Q: The target is an EVE domain-containing protein from bacteria.

Target sequence: MSAPVTNRVWILTGSLENFRVNVERGFDTIGFKEGRRRQAAEFAPGDEVVFYVTGVQAFGAIARVRSHMFEDRAPIWPPGRKDEAYPWRVEAEPVVVLDEDEFVPAEELAAELEHVLKWPPEHWHLAFQGQLRTVGEADAALLRERIDAAAVAA

Starting minibinder: QKKKKVKKELEELLDKARILKYVSETPPKVDSEDIQNVLIELKDELEDILEEYGIEEDEEIDALDLHELEKLLEELFQKVKDDDDGDDDHHHD

A model of the two together, with the target as the first chain:
């Protein structure tokens, strides 16, 4: 008998352009770069993904994972210079999706997120670089609370 | 102009690697999983730079640890800096 699986909360960093594609598709799929296969394989149904948008440096959405990883190379997100297919994918559904003017600036949360507080304050944004990682329960609750509040205030 | 762009990009990546190294050596605030997560992204950025500018590299970048990545970045930056500036009789020893 395997250990009980609890739902994890992940932070996924992506571009504003990719975020807009996700909005257009209703967050029905989350895609990962070619080299992220091992991390993508850790996803399980019921996990949640908080989307951090680079450049804007803000959180824009929460989605819920609905499948294990599968491979699909049909074009969804712009391939960019590396001709990236985002081949490792999971099915998903939106939980909360903010309009771009409602995004929650990560800087406002930097002093409260345990994940960020590990980093020197002057380099807090490194906490979100290369970020497909889980966060602890306190951070997950804080992110959910603040994103929910931003959605209601709109 | 291509040489200036690659020099700037390598310098920025080297700076990131040095910051990550400093963080990894500072008494234990950031655990190894967090360091590894950023290291993976820095390696990915290096591969993007090498591909974009046609720079050949024999080392398997995915296998490098942070110290090895920093050293490779220092070497690559110096090569590009020397090519761009043309070592004008002033050698930085």
């Amino acid at each position: 008998m395997s250990a009980p699986v609890t739902n994890r909360v992940w932070i996924l960093t992506g571009s504003l352009e990719n975020f807009r594609v996700n909005v257009e598709r209703g967050f029905d799929t989350i895609g990962f770069k070619e080299g992220r296969r091992r991390q993508a394989a850790e996803f399980a149904p019921g996990d949640e993904v908080v989307f951090y948008v680079t450049g804007v440096q803000a959180f824009g959405a929460i989605a819920r994972v609905r499948s294990h990883m599968f491979e699909d190379r049909a074009p969804i997100w712009p391939p960019g210079r590396k001709d990236e297919a985002y081949p490792w994918r999971v099915e998903a559904e939106p939980v909360v999706v903010l309009d771009e003017d409602e995004f929650v600036p990560a800087e406002e949360l930097a002093a409260e997120l345990e994940h960020v507080l590990k980093w020197p304050p002057e380099h807090w944004h490194l906490a979100f670089q290369g970020q497909l990682r889980t966060v602890g329960e306190a951070d997950a609750a804080l992110l959910r609370e603040r994103i929910d509040a931003a959605a209601v205030a709109a | 102009q291509k040489k200036k762009k690659v020099k700037k990009e390598l310098e920025e990546l080297l700076d990131k690697a040095r910051i990550l190294k400093y963080v990894s050596e500072t008494p234990p605030k950031v655990d190894s999983e967090d360091i590894q997560n950023v290291l993976i992204e820095l390696k990915d950025e290096l591969e993007d730079i090498l591909e974009e500018y046609g720079i050949e590299e024999d080392e398997e970048i995915d296998a490098l640890d942070l110290h090895e990545l920093e050293k490779l970045l220092e070497e690559l930056f110096q090569k590009v800096k020397d090519d761009d500036d043309g070592d004008d009789d002033h050698h930085h020893d």

A: All structures and binding changes here are computed predictions, not measurements.

Q: True or false: relative to the starting design, V38A is predicted to favor binding.

A: True. In the binder's second helix, Val38 rests against target Trp119. Ala38 instead meets target Gln129 and forms a backbone-to-backbone hydrogen bond with it, while binder Glu41 gains a hydrogen bond to the backbone of target Gly130. The smaller side chain probably lets the helix settle closer. This becomes the working design.

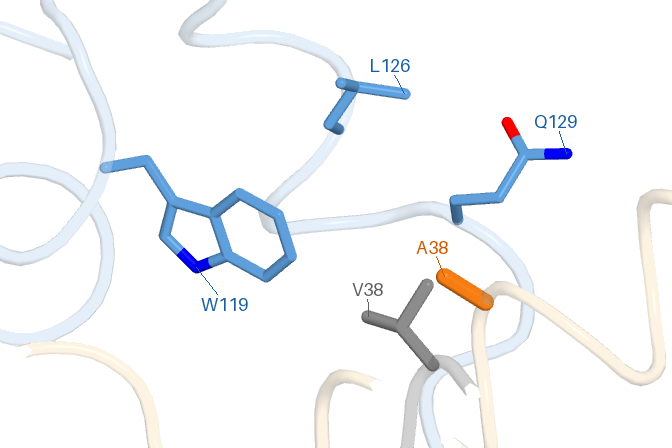
V38A beside target Trp119, Leu126 and Gln129, with the old side chain gray, the new one orange and target residues blue. Here and below, any dashes link polar atoms that lie close in one sampled model; some don't hold up in repeat predictions, and the text doesn't count them.

Q: If E33S+E51K were made, would predicted binding suffer?

A: Yes, severely. Both sit in the second helix. Binder Glu33 only grazes target Gln39, and Ser33 finds no lasting partner. Binder Glu51 forms a salt bridge with target Arg81, whereas Lys51 merely brushes Arg81 and neighboring Lys82. Binder Asp31 and Asp34 also lose their bridges to target Arg133. Making the binder more positive plausibly suits this basic surface poorly, but neither change can be blamed individually.

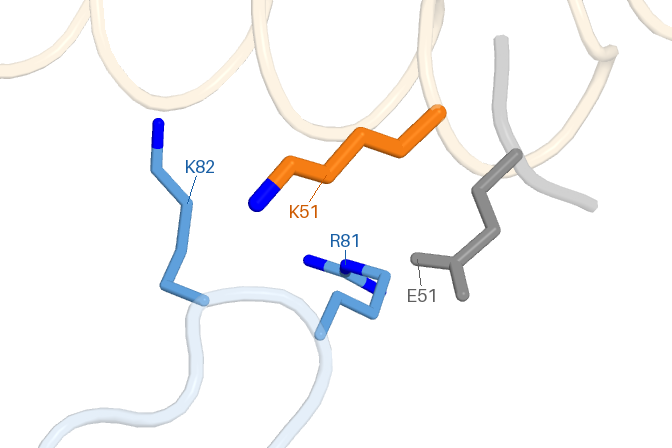
E51K with target Arg81 and Lys82.

Q: How does E51D change predicted affinity?

A: It probably leaves it unchanged. The shorter Asp51 keeps the charge but hardly reaches target Arg81, and the salt bridge disappears. That bridge appears dispensable, so the working design keeps Glu51 without depending on it.

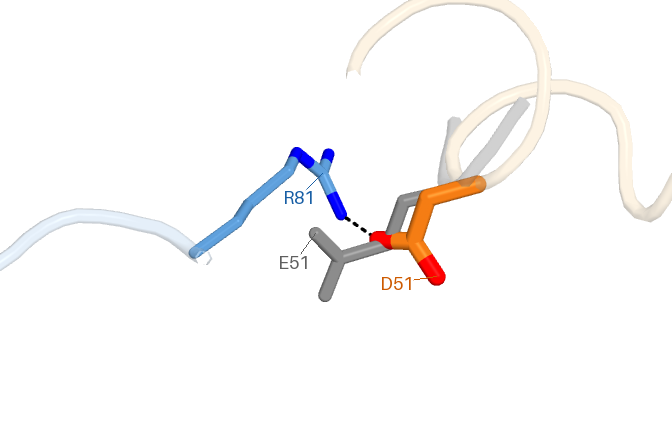
E51D with target Arg81.

Q: Is E41R a predicted improvement over the working design?

A: No, it's a large step backward. Binder Glu41 lies against target Gln129 and Gly130, hydrogen-bonding to the latter's backbone. With arginine, no reliable bound arrangement emerges, so its contacts are unknown. A long, positive side chain may be hard to accommodate against this target loop.

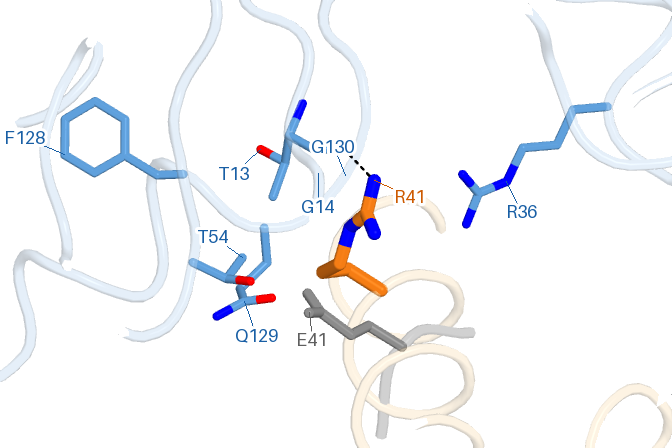
E41R among target residues including Arg36, Phe128, Gln129 and Gly130.

Q: With D31Y+D62R, is modelled binding tightened or loosened?

A: Greatly loosened, by the look of it. Both aspartates sit in binder loops: Asp31 pairs with target Lys118 and Arg133, and Asp62 with target Lys82. Neither replacement can supply the negative charge for those bridges, which may explain why the candidate has no dependable placement. The effects of the two changes can't be separated.

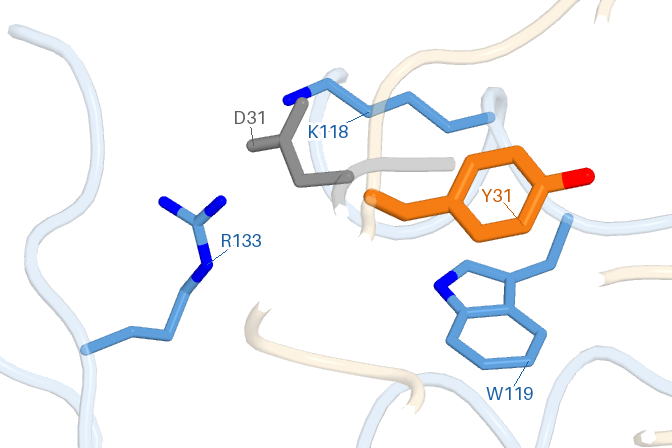
D31Y, laid onto the earlier design's pose, with target Lys118, Trp119 and Arg133.

Q: Up, down or flat: how does D34Y affect predicted binding?

A: Sharply down. Binder Asp34, early in the second helix, forms a salt bridge with target Arg133. With tyrosine, the complex can't be modelled with confidence. A bulky, neutral ring seems a poor substitute for a compact acid here.

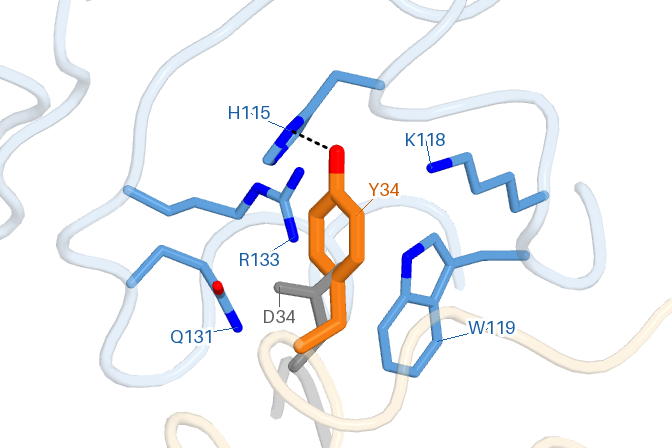
D34Y among target His115, Lys118, Trp119, Gln131 and Arg133.

Q: True or false: relative to the working design, I35V is predicted to favor binding.

A: False; predicted binding is about the same. Binder Ile35, in the second helix, only skims target Trp119, and Val35 makes no persistent contact, so there seems little to lose. Binder Lys16 picks up contact with target Leu126, to no evident benefit. Ile35 stays.

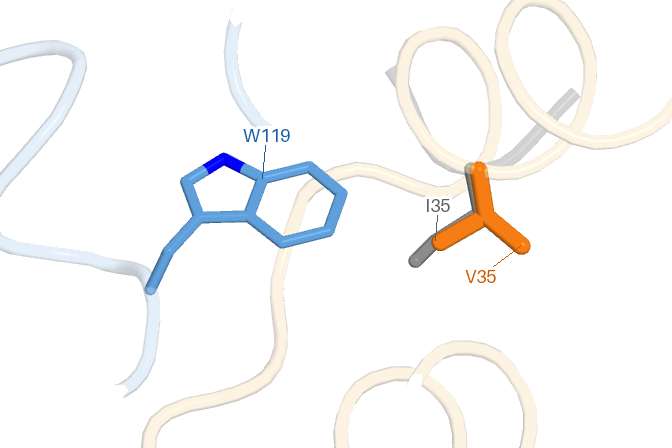
I35V with target Trp119.

Q: If D31E were made, would predicted binding suffer?

A: No, it would hold steady. Binder Glu31 keeps the bridge to target Arg133 but gives up the one to Lys118, and binder Lys16 again meets target Leu126. This loop position apparently accepts either acid. Asp31 stays.

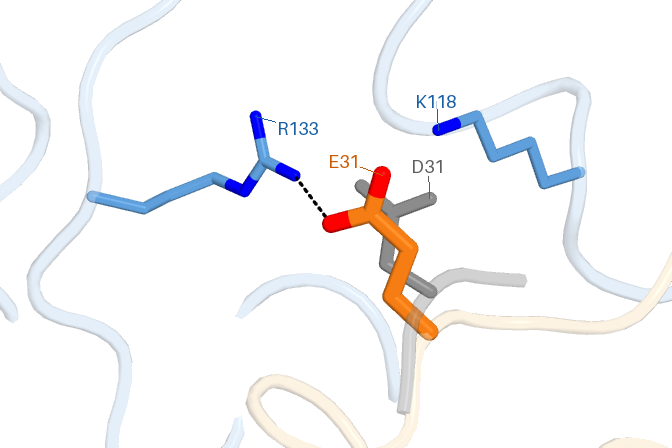
D31E with target Lys118 and Arg133.

Q: How does E51S change predicted affinity?

A: It probably makes little difference. Binder Ser51 still touches target Arg81, without a salt bridge. Together with the aspartate result, this suggests that position 51 needs neither the bridge nor a negative charge. The working design is unchanged.

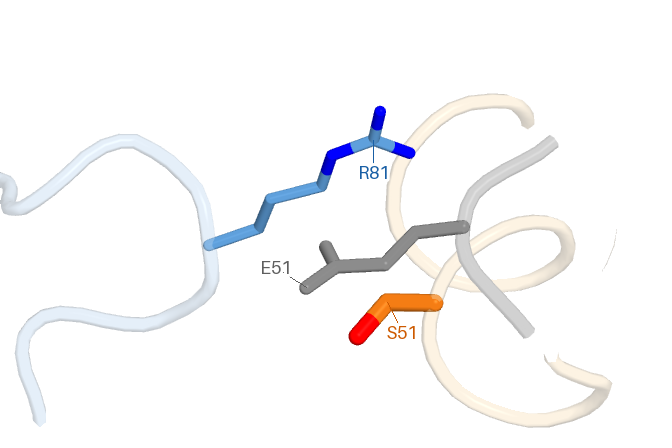
E51S with target Arg81.

Q: Is P27Y a predicted improvement over the working design?

A: Yes, a large one. Binder Pro27, in the loop between the first two helices, has no consistent target contact. Tyr27 reaches target Trp119 and Pro120, whose rings offer good surfaces for an aromatic side chain, and that added packing likely drives the gain. Binder Glu33 also gains a bridge to target Arg133, and binder Asp34 now touches target Trp119. Some contacts go, including binder Asp31's bridge to target Lys118. Tyr27 joins Ala38 in the working design.

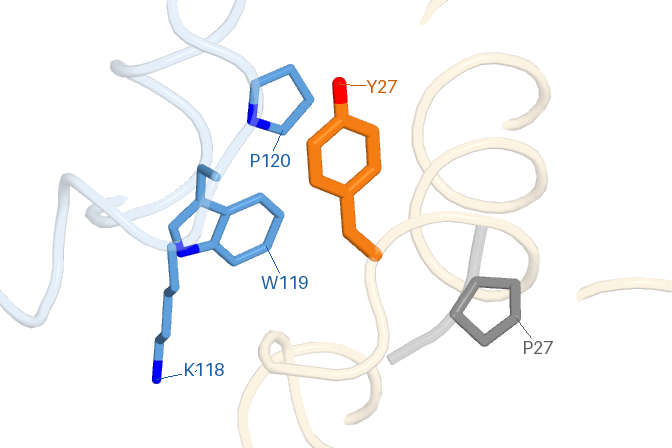
P27Y with target Lys118, Trp119 and Pro120.

Q: With E41R+D48R, is modelled binding tightened or loosened?

A: Loosened, it appears. Binder Arg41 still touches target Gln129 but loses Gly130 and puts its positive charge near target Lys33. Further along the helix, Asp48 is only just in reach of target Lys82, and Arg48 has no stable partner. Binder Glu45 loses its hydrogen bond to target Gln129, and binder Glu47 its bridge to target Lys82. Repulsion would fit the earlier E41R result, though D48R may contribute.

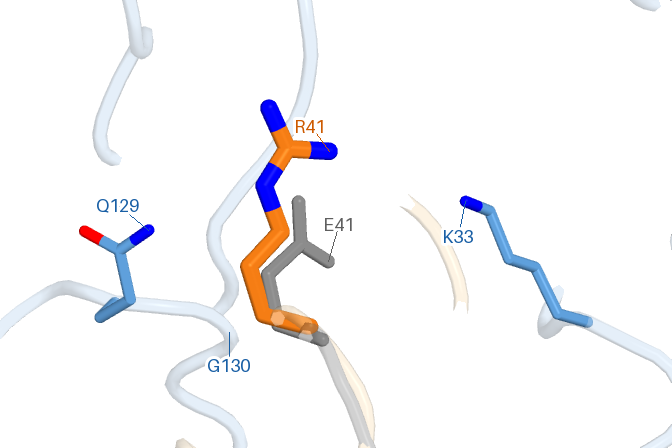
E41R with target Lys33, Gln129 and Gly130.

Q: Up, down or flat: how does I40M+E41G affect predicted binding?

A: Up. Binder Ile40 lies against target Arg36, and the longer, flexible Met40 covers target Gly35 as well. Gly41 trades glutamate's packing on target Gln129 and Gly130 for a hydrogen bond from its own backbone to Gln129. Binder Lys16 and Ala38 also gain hydrogen bonds to that glutamine. Removing a side chain may allow a closer approach, but the credit belongs to the pair. Evidently position 41 needn't be acidic. Both changes enter the working design.

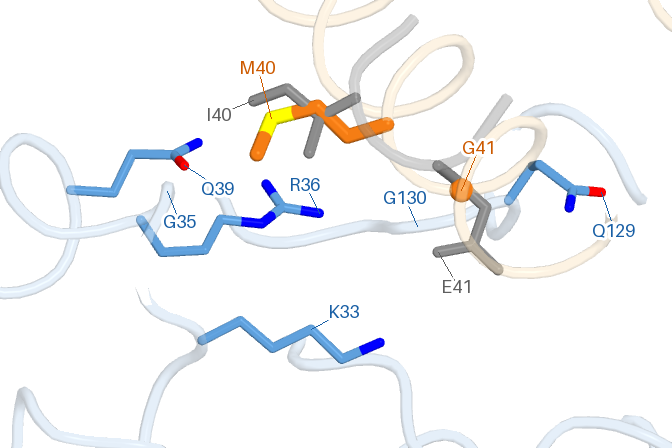
I40M+E41G among target residues including Gly35, Arg36, Gln129 and Gly130.

Q: True or false: relative to the working design, E33W+I55D is predicted to favor binding.

A: False; it is predicted to weaken it. Binder Glu33 now pairs with target Arg133, whereas Trp33 leans on target Gln39. Binder Asp31 and Asp34 lose their bridges to Arg133 too. In the loop after the second helix, binder Ile55 has marginal contact with target Arg81, and Asp55 nothing lasting. Disruption around Arg133 is the likelier cause, though neither change is tested alone.

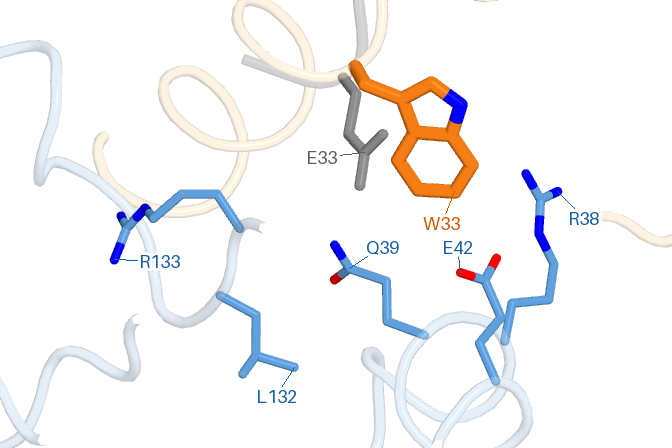
E33W with target residues including Gln39, Leu132 and Arg133.

Q: If D34E+A38L were made, would predicted binding suffer?

A: Yes, heavily. Binder Asp34 bridges target Lys118 and Arg133 and touches Trp119; Glu34 keeps only Lys118. Binder Leu38 spreads across target Trp119, Leu126 and Gln129 but lacks alanine's backbone hydrogen bond. Binder Asp31 and Glu33 also let go of target Arg133. The larger side chains may displace the helix despite the extra hydrophobic contact, though their individual shares are unknown.

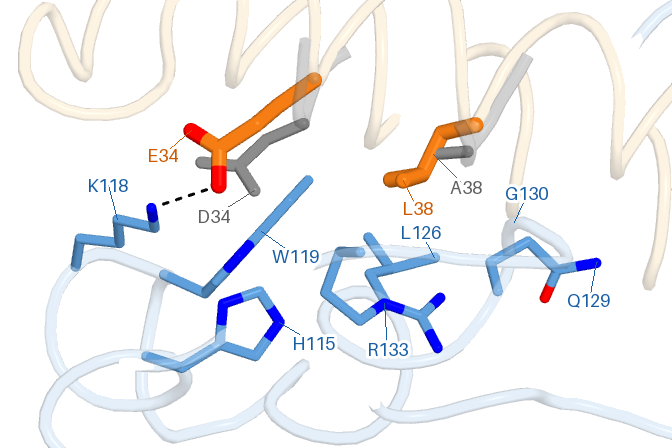
D34E+A38L among target residues including Lys118, Trp119, Leu126, Gln129 and Arg133.

Q: How does K29Y change predicted affinity?

A: It probably lowers it a great deal. Binder Lys29, in the same loop as Tyr27, scarcely meets target Lys118, while Tyr29 rests against it. Binder Asp44 gains a bridge to target Arg36, but binder Asp31 loses its bridge to target Arg133, Glu33 its packing there, and Ile19 its contact with target Leu126. The ring may shift the loop, although the contacts don't fully explain so large a drop.

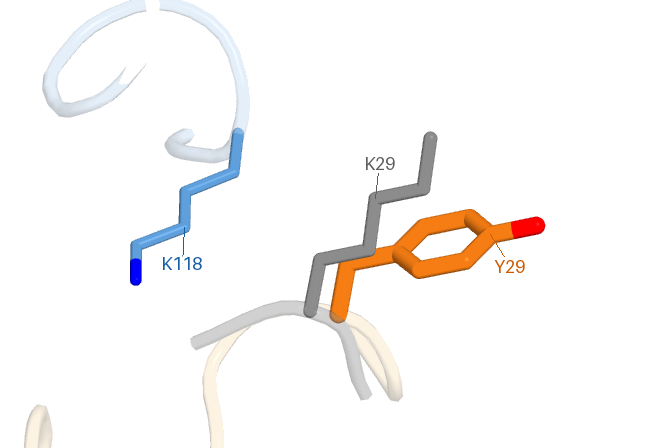
K29Y with target Lys118.

Q: Which design comes out best overall?

A: The one carrying P27Y+V38A+I40M+E41G. It is predicted to bind far better than the start, with a confidently modelled interface.

Final sequence: QKKKKVKKELEELLDKARILKYVSETYPKVDSEDIQNALMGLKDELEDILEEYGIEEDEEIDALDLHELEKLLEELFQKVKDDDDGDDDHHHD

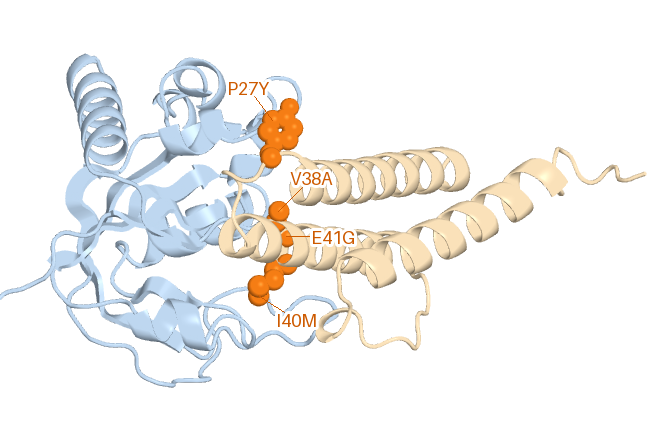
The final complex, with the target pale blue, the binder pale orange and side chains that differ from the start as orange spheres.

Q: What does this target want from a binder?

A: The predictions favor hydrophobic cover over target Trp119, Pro120, His123 and Leu126, supplied by binder Ile19, Leu20, Val23 and Val30, with an aromatic Tyr27 against Pro120. They favor acids at binder positions 31, 33 and 34 around target Arg133; position 31 takes either acid, while 34 looks best as aspartate.

Near target Gln129 they favor small residues that permit backbone hydrogen bonds: binder Ala38, and Gly41 together with Met40, which lies on target Gly35 and Arg36. Binder Asn37 adds hydrogen bonds nearby, and binder Asp44, Glu47 and Asp62 complement target Lys33, Arg81 and Lys82. Binder positions 35 and 51 tolerate modest changes.

The predictions argue against arginine at binder position 41 and tyrosine at 29 or 34. Less certainly, since the evidence comes from paired changes, they discourage bulk at 31, 33 or 38 and added positive charge facing the target's basic residues.